Fitting a minibinder to an ArsR family regulator

Exposed aromatic and leucine side chains, interspersed with charged ones, pose an awkward problem: a partner must cover the greasy surface without stranding a charge away from water. Here that surface belongs to a bacterial DNA-binding transcriptional regulator of the ArsR family, and the partner is a 74-residue helical minibinder.

Target sequence: MPADVFAALGSPVRRRLLDLLRDGPRPVRDLAVHFDMRQPSLSEHLKVLREAGLVDETRHGRERHYRLRGDGLAEVAEWLSPYEHFWRNRLAALRDLLDEEDDDG

Starting binder: QIDLKEILKSSSGTRREKALIAFKVVLKEVKKELAKEIQELIKSGIPSDSAKEIKEIFIAQMEKEAEEFLEELL

Predicted starting complex, target first:
Amino acid sequence: MPADVFAALGSPVRRRLLDLLRDGPRPVRDLAVHFDMRQPSLSEHLKVLREAGLVDETRHGRERHYRLRGDGLAEVAEWLSPYEHFWRNRLAALRDLLDEEDDDG
Amino acid sequence: QIDLKEILKSSSGTRREKALIAFKVVLKEVKKELAKEIQELIKSGIPSDSAKEIKEIFIAQMEKEAEEFLEELL
């Protein structure tokens, strides 16, 4: 649900968890090194991310690993896409116009 | 709506100074449109703090891209 994803992204802790998972799956103990909090508190954040569909939990031996769910941010990306396209098109247009000034000179 | 060519023609200064003026105008327009969308999200029940944080993150990314572009002009 879009509301669940937006709420999950409202926490700096949860955004940093997502950044740390960009390079691949990690167990909770590896994620915990980056935060000044107890593992149960970090696990609550991971639960919020999992329930919002932003991460998946897998077992790797006796440990739980978390990984980014590839389609978890699709609704946010679609919501932002018109603004991102507008911005990118304006940057490209500005670059072309500045290059034309140099070529015409 | 915004005519970048007219902005560049009416601006004085270096290429970098003119590009900065154009970026500020475009960024202001994007911020205005995004603020409207954020208010719609808040009306739909999304927590105001969460919506504002996502807006700030997106704007910061656009500002970072503009800085990288301006450094290429030096």

Every structure, gain, loss and neutral result here is a computational estimate, not a measurement. Each variant is built on and compared with the best design so far, called the reference, and replacements are always in the binder.

My read on M62→L, in helix 3, is a predicted gain in affinity. The starting design has no reliable placement, whereas this variant docks with L62 against target W87. Leucine, less flexible than methionine, may give the indole ring a better-defined seat. This becomes the reference.

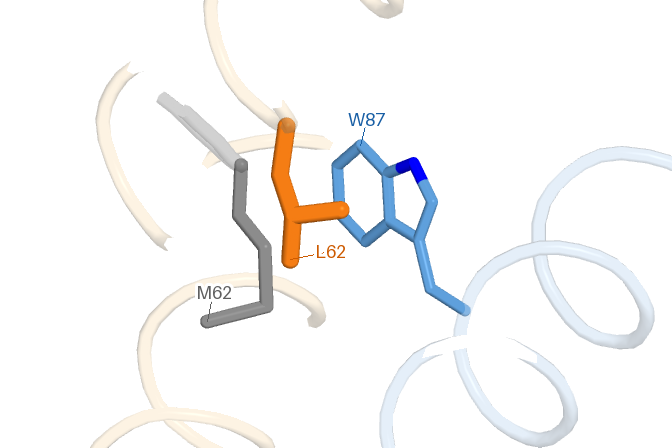
M62→L beside target W87, with the old side chain gray, the new one orange and target residues blue. Dashes in these pictures mark polar contacts in a single prediction; the text follows the consensus of the predictions, so the two can differ.

On this prediction, F58→R, E65→F and L73→M, all in helix 3, would make binding much weaker. In the reference, F58 lies against target L80, Y83 and E84, E65 hydrogen-bonds to target W87, and L73 meets target L98. The variant cannot be placed reliably and is dropped. Burying arginine is a plausible cost, though the replacements cannot be separated.

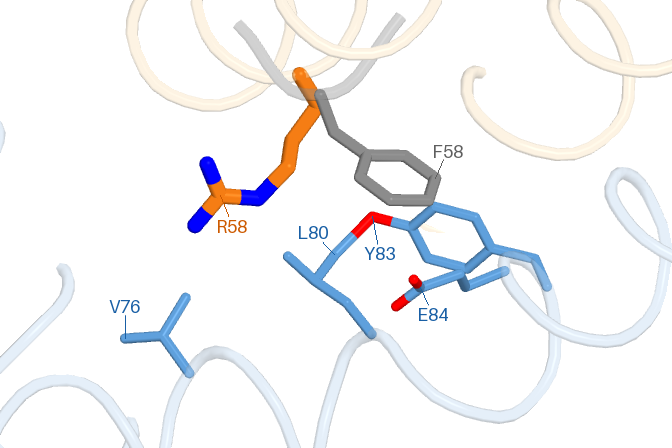
F58→R with target V76, L80, Y83 and E84.

With the reference as baseline, loop replacements L41→A and I46→M, plus E53→L and L62→Q in helix 3, lower predicted affinity. The old side chains provide, respectively, packing on target W79, packing on target A3 and F6, a salt bridge to target R15, and cover for target W87. No convincing complex emerges, perhaps because several supports change together, and the reference stands.

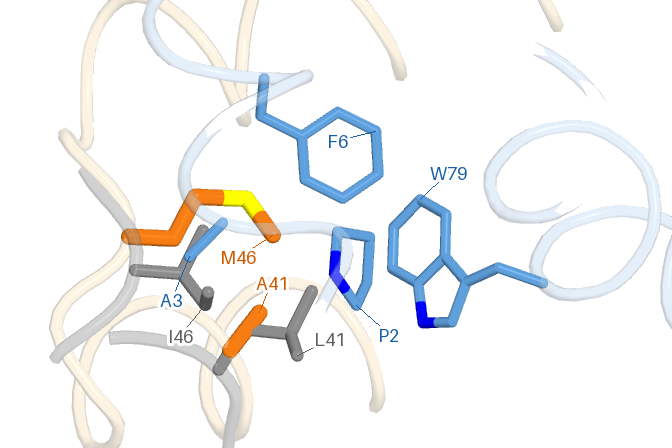
I46→M and L41→A with target A3, F6 and W79.

The variant with K5→R in helix 1 and A51→M in helix 3 is a stronger predicted binder. R5 keeps the contact with target L97 and adds a salt bridge to target E100. Where alanine only grazes target F6, methionine reaches both F6 and W79. Either could outweigh losses elsewhere, including binder E29's salt bridge to target R90, and both are kept.

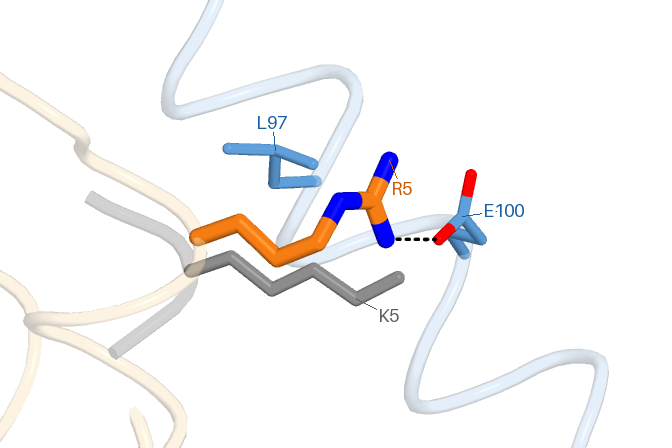
K5→R with target L97 and E100.

I read A19→I, F23→L, E33→K and E37→S, all in helix 2, as a predicted gain. The larger I19 settles on target L98, while L23 keeps target L94 but gives up L91. K33 lies along target Y83 and F86, and S37 hydrogen-bonds to target Y83 as well as W79. Removing two carboxylates from beside these rings may help. All four carry forward.

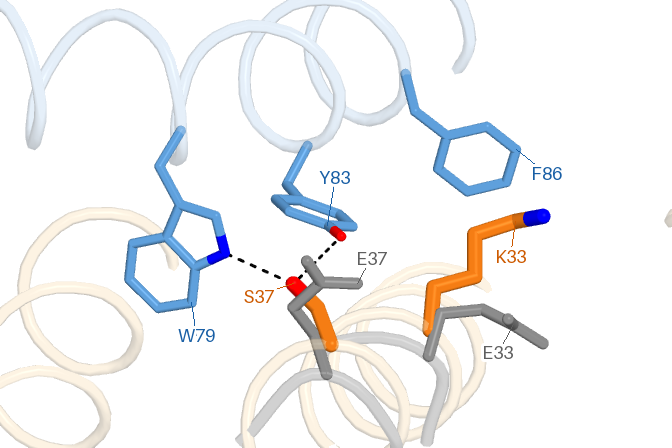
E37→S and E33→K with target W79, Y83 and F86.

As modelled, L4→K, L34→F and M51→L, one in each helix, would weaken binding. Lysine abandons leucine's contacts with target R90 and L94, and neighbouring binder residues R5 and L8 also lose contacts. F34 adds target L80, but L51 no longer reaches target W79. The losses apparently dominate, and none is retained.

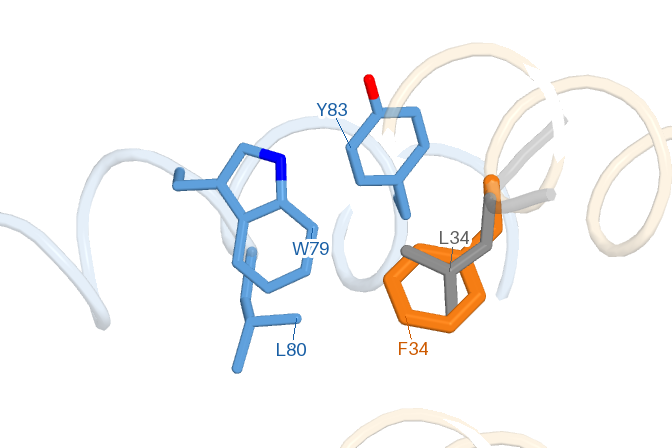
L34→F with target W79, L80 and Y83.

Against the reference, V26→I in helix 2 keeps predicted affinity near baseline. Either side chain rests on target W87 and R90, so the extra carbon finds no new partner. Valine stays.

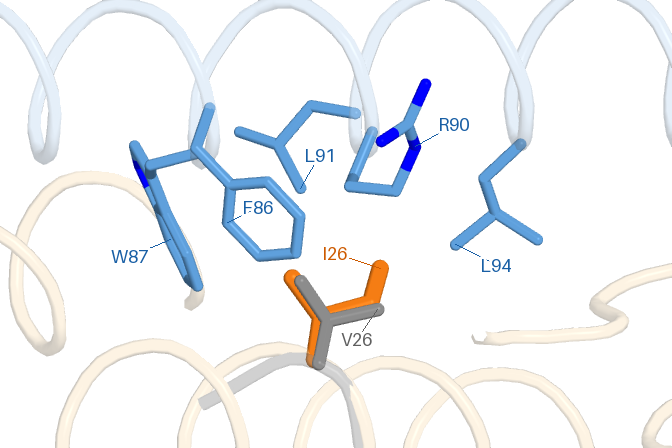
V26→I with target F86, W87, R90, L91 and L94.

As a variant of the reference, I54→F in helix 3 is a weaker predicted binder. The ring keeps target F6 but exchanges L9 for V76 and L80. Meanwhile, binder S37 loses its hydrogen bond to target W79, and binder I38 its packing there. I suspect the bulk displaces its neighbours, and isoleucine remains.

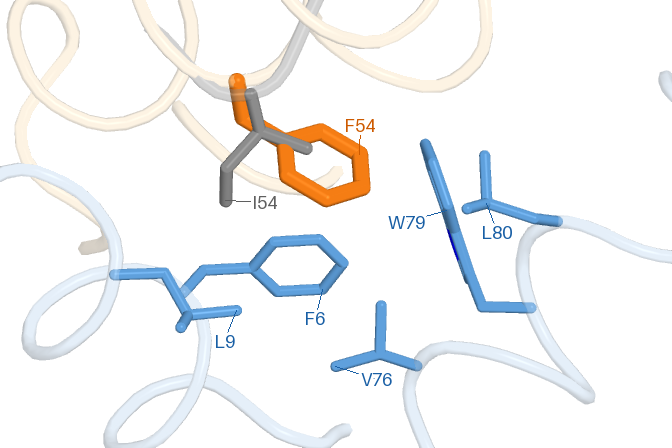
I54→F with target F6, L9, V76, W79 and L80.

My read on K9→R in helix 1 with L27→I in helix 2 is probably no real difference in computed affinity. Position 9 has no lasting partner either way, and both isomers at 27 touch target W87. Binder V30 slips off that ring without evident cost. The reference is unchanged.

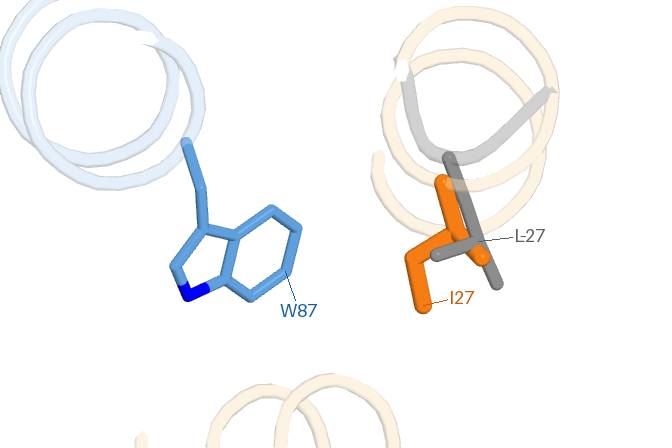
L27→I with target W87.

On this prediction, L73→V, near the end of helix 3, would leave binding about the same. Valine packs against target L98, which leucine only brushes, but this peripheral contact seems to buy little. It is not adopted.

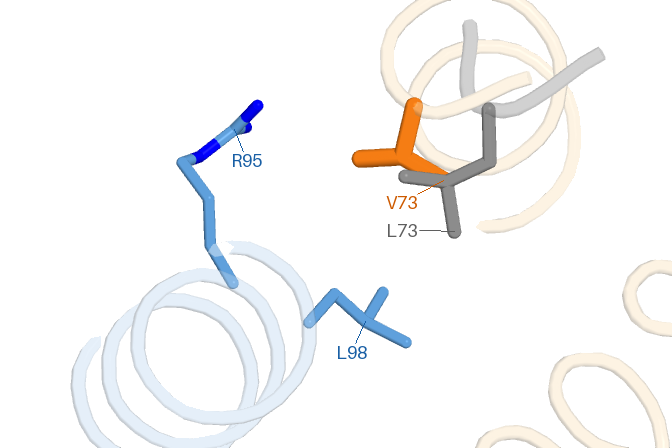
L73→V with target R95 and L98.

Relative to the reference, L62→I in helix 3 lowers predicted affinity. Both isomers contact target W87, and the only loss is binder S37's packing on target W79, so the contacts explain little. Branching next to the backbone may suit the helix or the ring less well. Leucine stays.

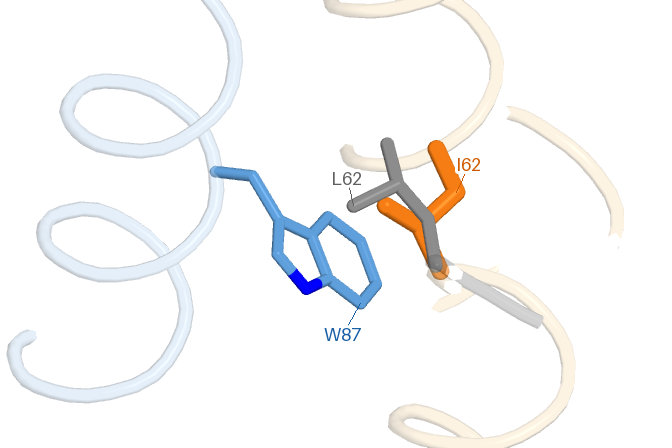
L62→I with target W87.

The variant combining L4→Y in helix 1, K33→R and L34→E in helix 2, and S50→A in helix 3 is a weaker predicted binder. Y4 hydrogen-bonds to the backbone of target R90, but binder L8 loses target L94 and L98. E34 gives up target Y83 and puts a charge against W79, probably at a desolvation cost. Positions 33 and 50 keep their partners, making 4 and 34 the likelier causes. The set is discarded.

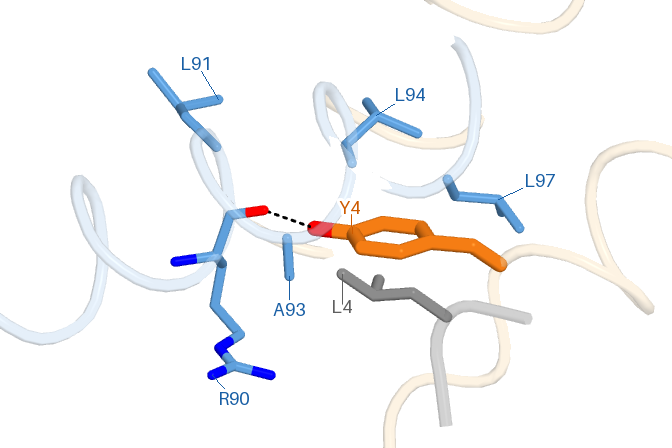
L4→Y with target R90, A93, L94 and L97.

I read R5→Q in helix 1, V26→N and L27→V in helix 2, and F69→L in helix 3 as a large predicted loss. Q5 forfeits the salt bridge to target E100, and L69 retains only target L91, where phenylalanine also covers L94 and R95. V27 still meets target W87. N26 gains a hydrogen bond to target R90 but sets a polar amide against W87, which may be costly. The reference holds.

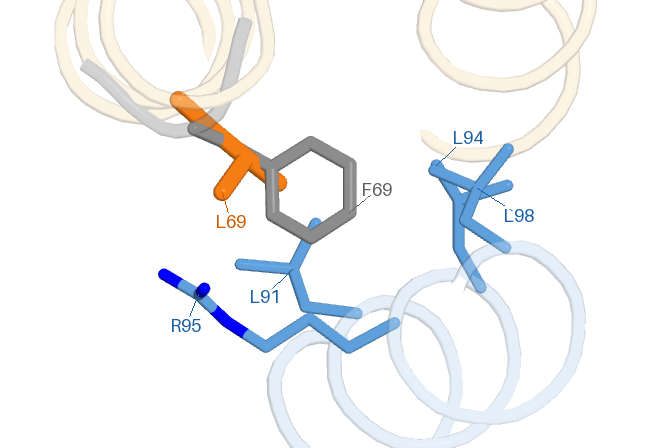
F69→L with target L91, L94, R95 and L98.

As computed, R5→P in helix 1, L27→S in helix 2, and F58→V and F69→V in helix 3 would make binding little different. The bridge to target E100 goes, S27 scarcely reaches target W87, and the valines keep only target L80 and L91, respectively. New contacts from binder I2, I54 and L73 may compensate. Nothing is carried forward, but this tolerance points suspicion at N26 in the previous variant.

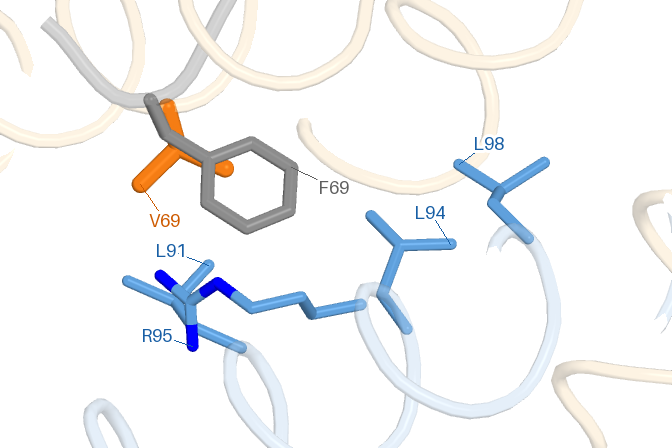
F69→V with target L91, L94, R95 and L98.

With the reference as baseline, loop replacements I2→V, L41→G and P47→D, with S50→G in helix 3, raise predicted affinity. The V2 backbone hydrogen-bonds to target R90, D47 keeps target A7, and G50 remains marginal. G41 surrenders target F6 and W79, while binder I54 gains target V76 and W79. Perhaps the glycines let this region resettle. All four enter the reference.

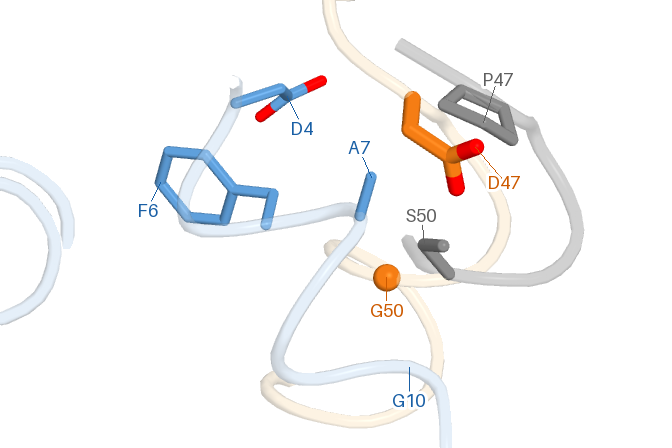
P47→D and S50→G with target D4, F6, A7 and G10.

The variant carrying K18→R in helix 2 and loop replacements K43→V and I46→A is a stronger predicted binder. Arginine forms a salt bridge with target E101, where lysine has no steady partner. Position 43 stays off the target, and A46 trades target F6 for a glancing touch on D4. The new bridge is an attractive explanation, although binder D47 now sits near the like charge of target D4. All three are kept.

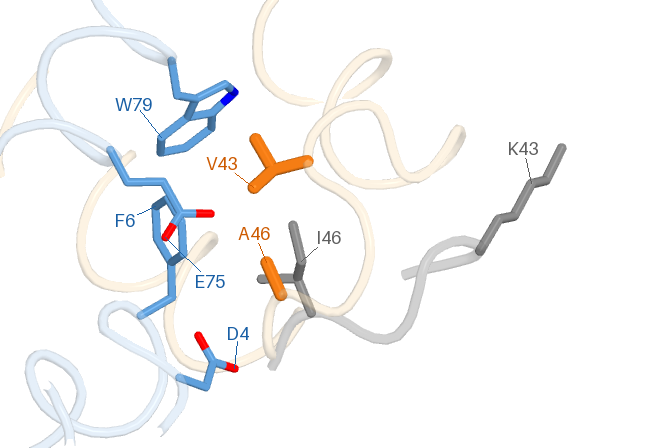
I46→A and K43→V with target D4, F6, E75 and W79.

My read on D47→S in the loop with I54→V in helix 3 is a predicted loss. Serine removes the like-charge pairing with target D4 and preserves the backbone hydrogen bond to it. Valine exchanges target V76 for L80 and may fill the hollow less well, though its effect is not isolated. Neither is kept.

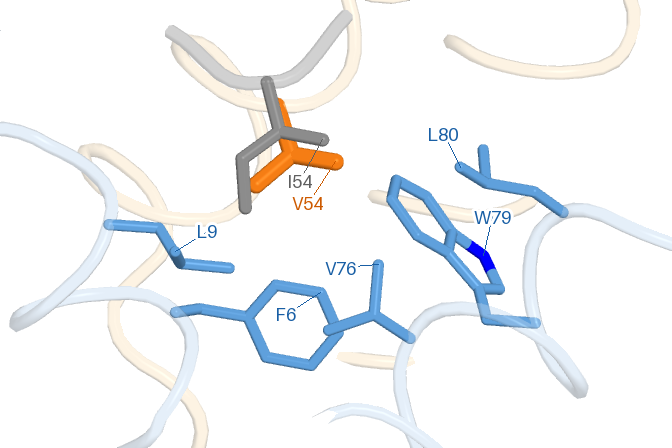
I54→V with target F6, L9, V76, W79 and L80.

The best design overall is therefore the one completed by K18→R, K43→V and I46→A. It has a confidently modelled interface and is predicted to bind far better than the start.

Final binder: QVDLREILKSSSGTRRERILIALKVVLKEVKKKLAKSIQEGIVSGADSDGMKEIKEIFIAQLEKEAEEFLEELL

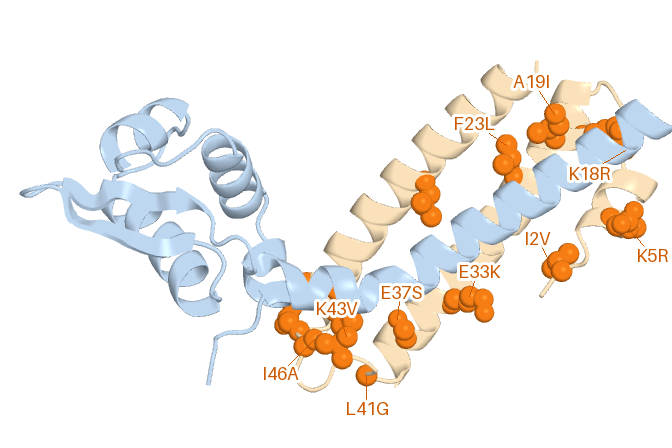
The final complex, with the target pale blue, the binder pale orange and side chains that differ from the start as orange spheres.

The predictions favor a closely fitted nonpolar face over this target's aromatic residues. Binder V26, L27, V30 and L62 surround target W87, with leucine preferred at 62 and binder E65 supplying a hydrogen bond. Binder L34, M51 and I54 cover the patch formed by target F6, W79 and Y83, beside a small hydrogen-bonding serine at 37. Binder L4, L8, I19 and F69 follow the target's leucine strip from L91 to L98.

Around the rim, the favored designs pair opposite charges: binder R5 and R18 with target E100 and E101, and binder E53 with target R15. The bridge at 5 and the rings at 58 and 69 appear dispensable in at least one combination. The predictions argue against phenylalanine at 54 and isoleucine at 62 and, less certainly because those replacements come in groups, against charged or polar side chains at 4, 26, 34, 58 and 62.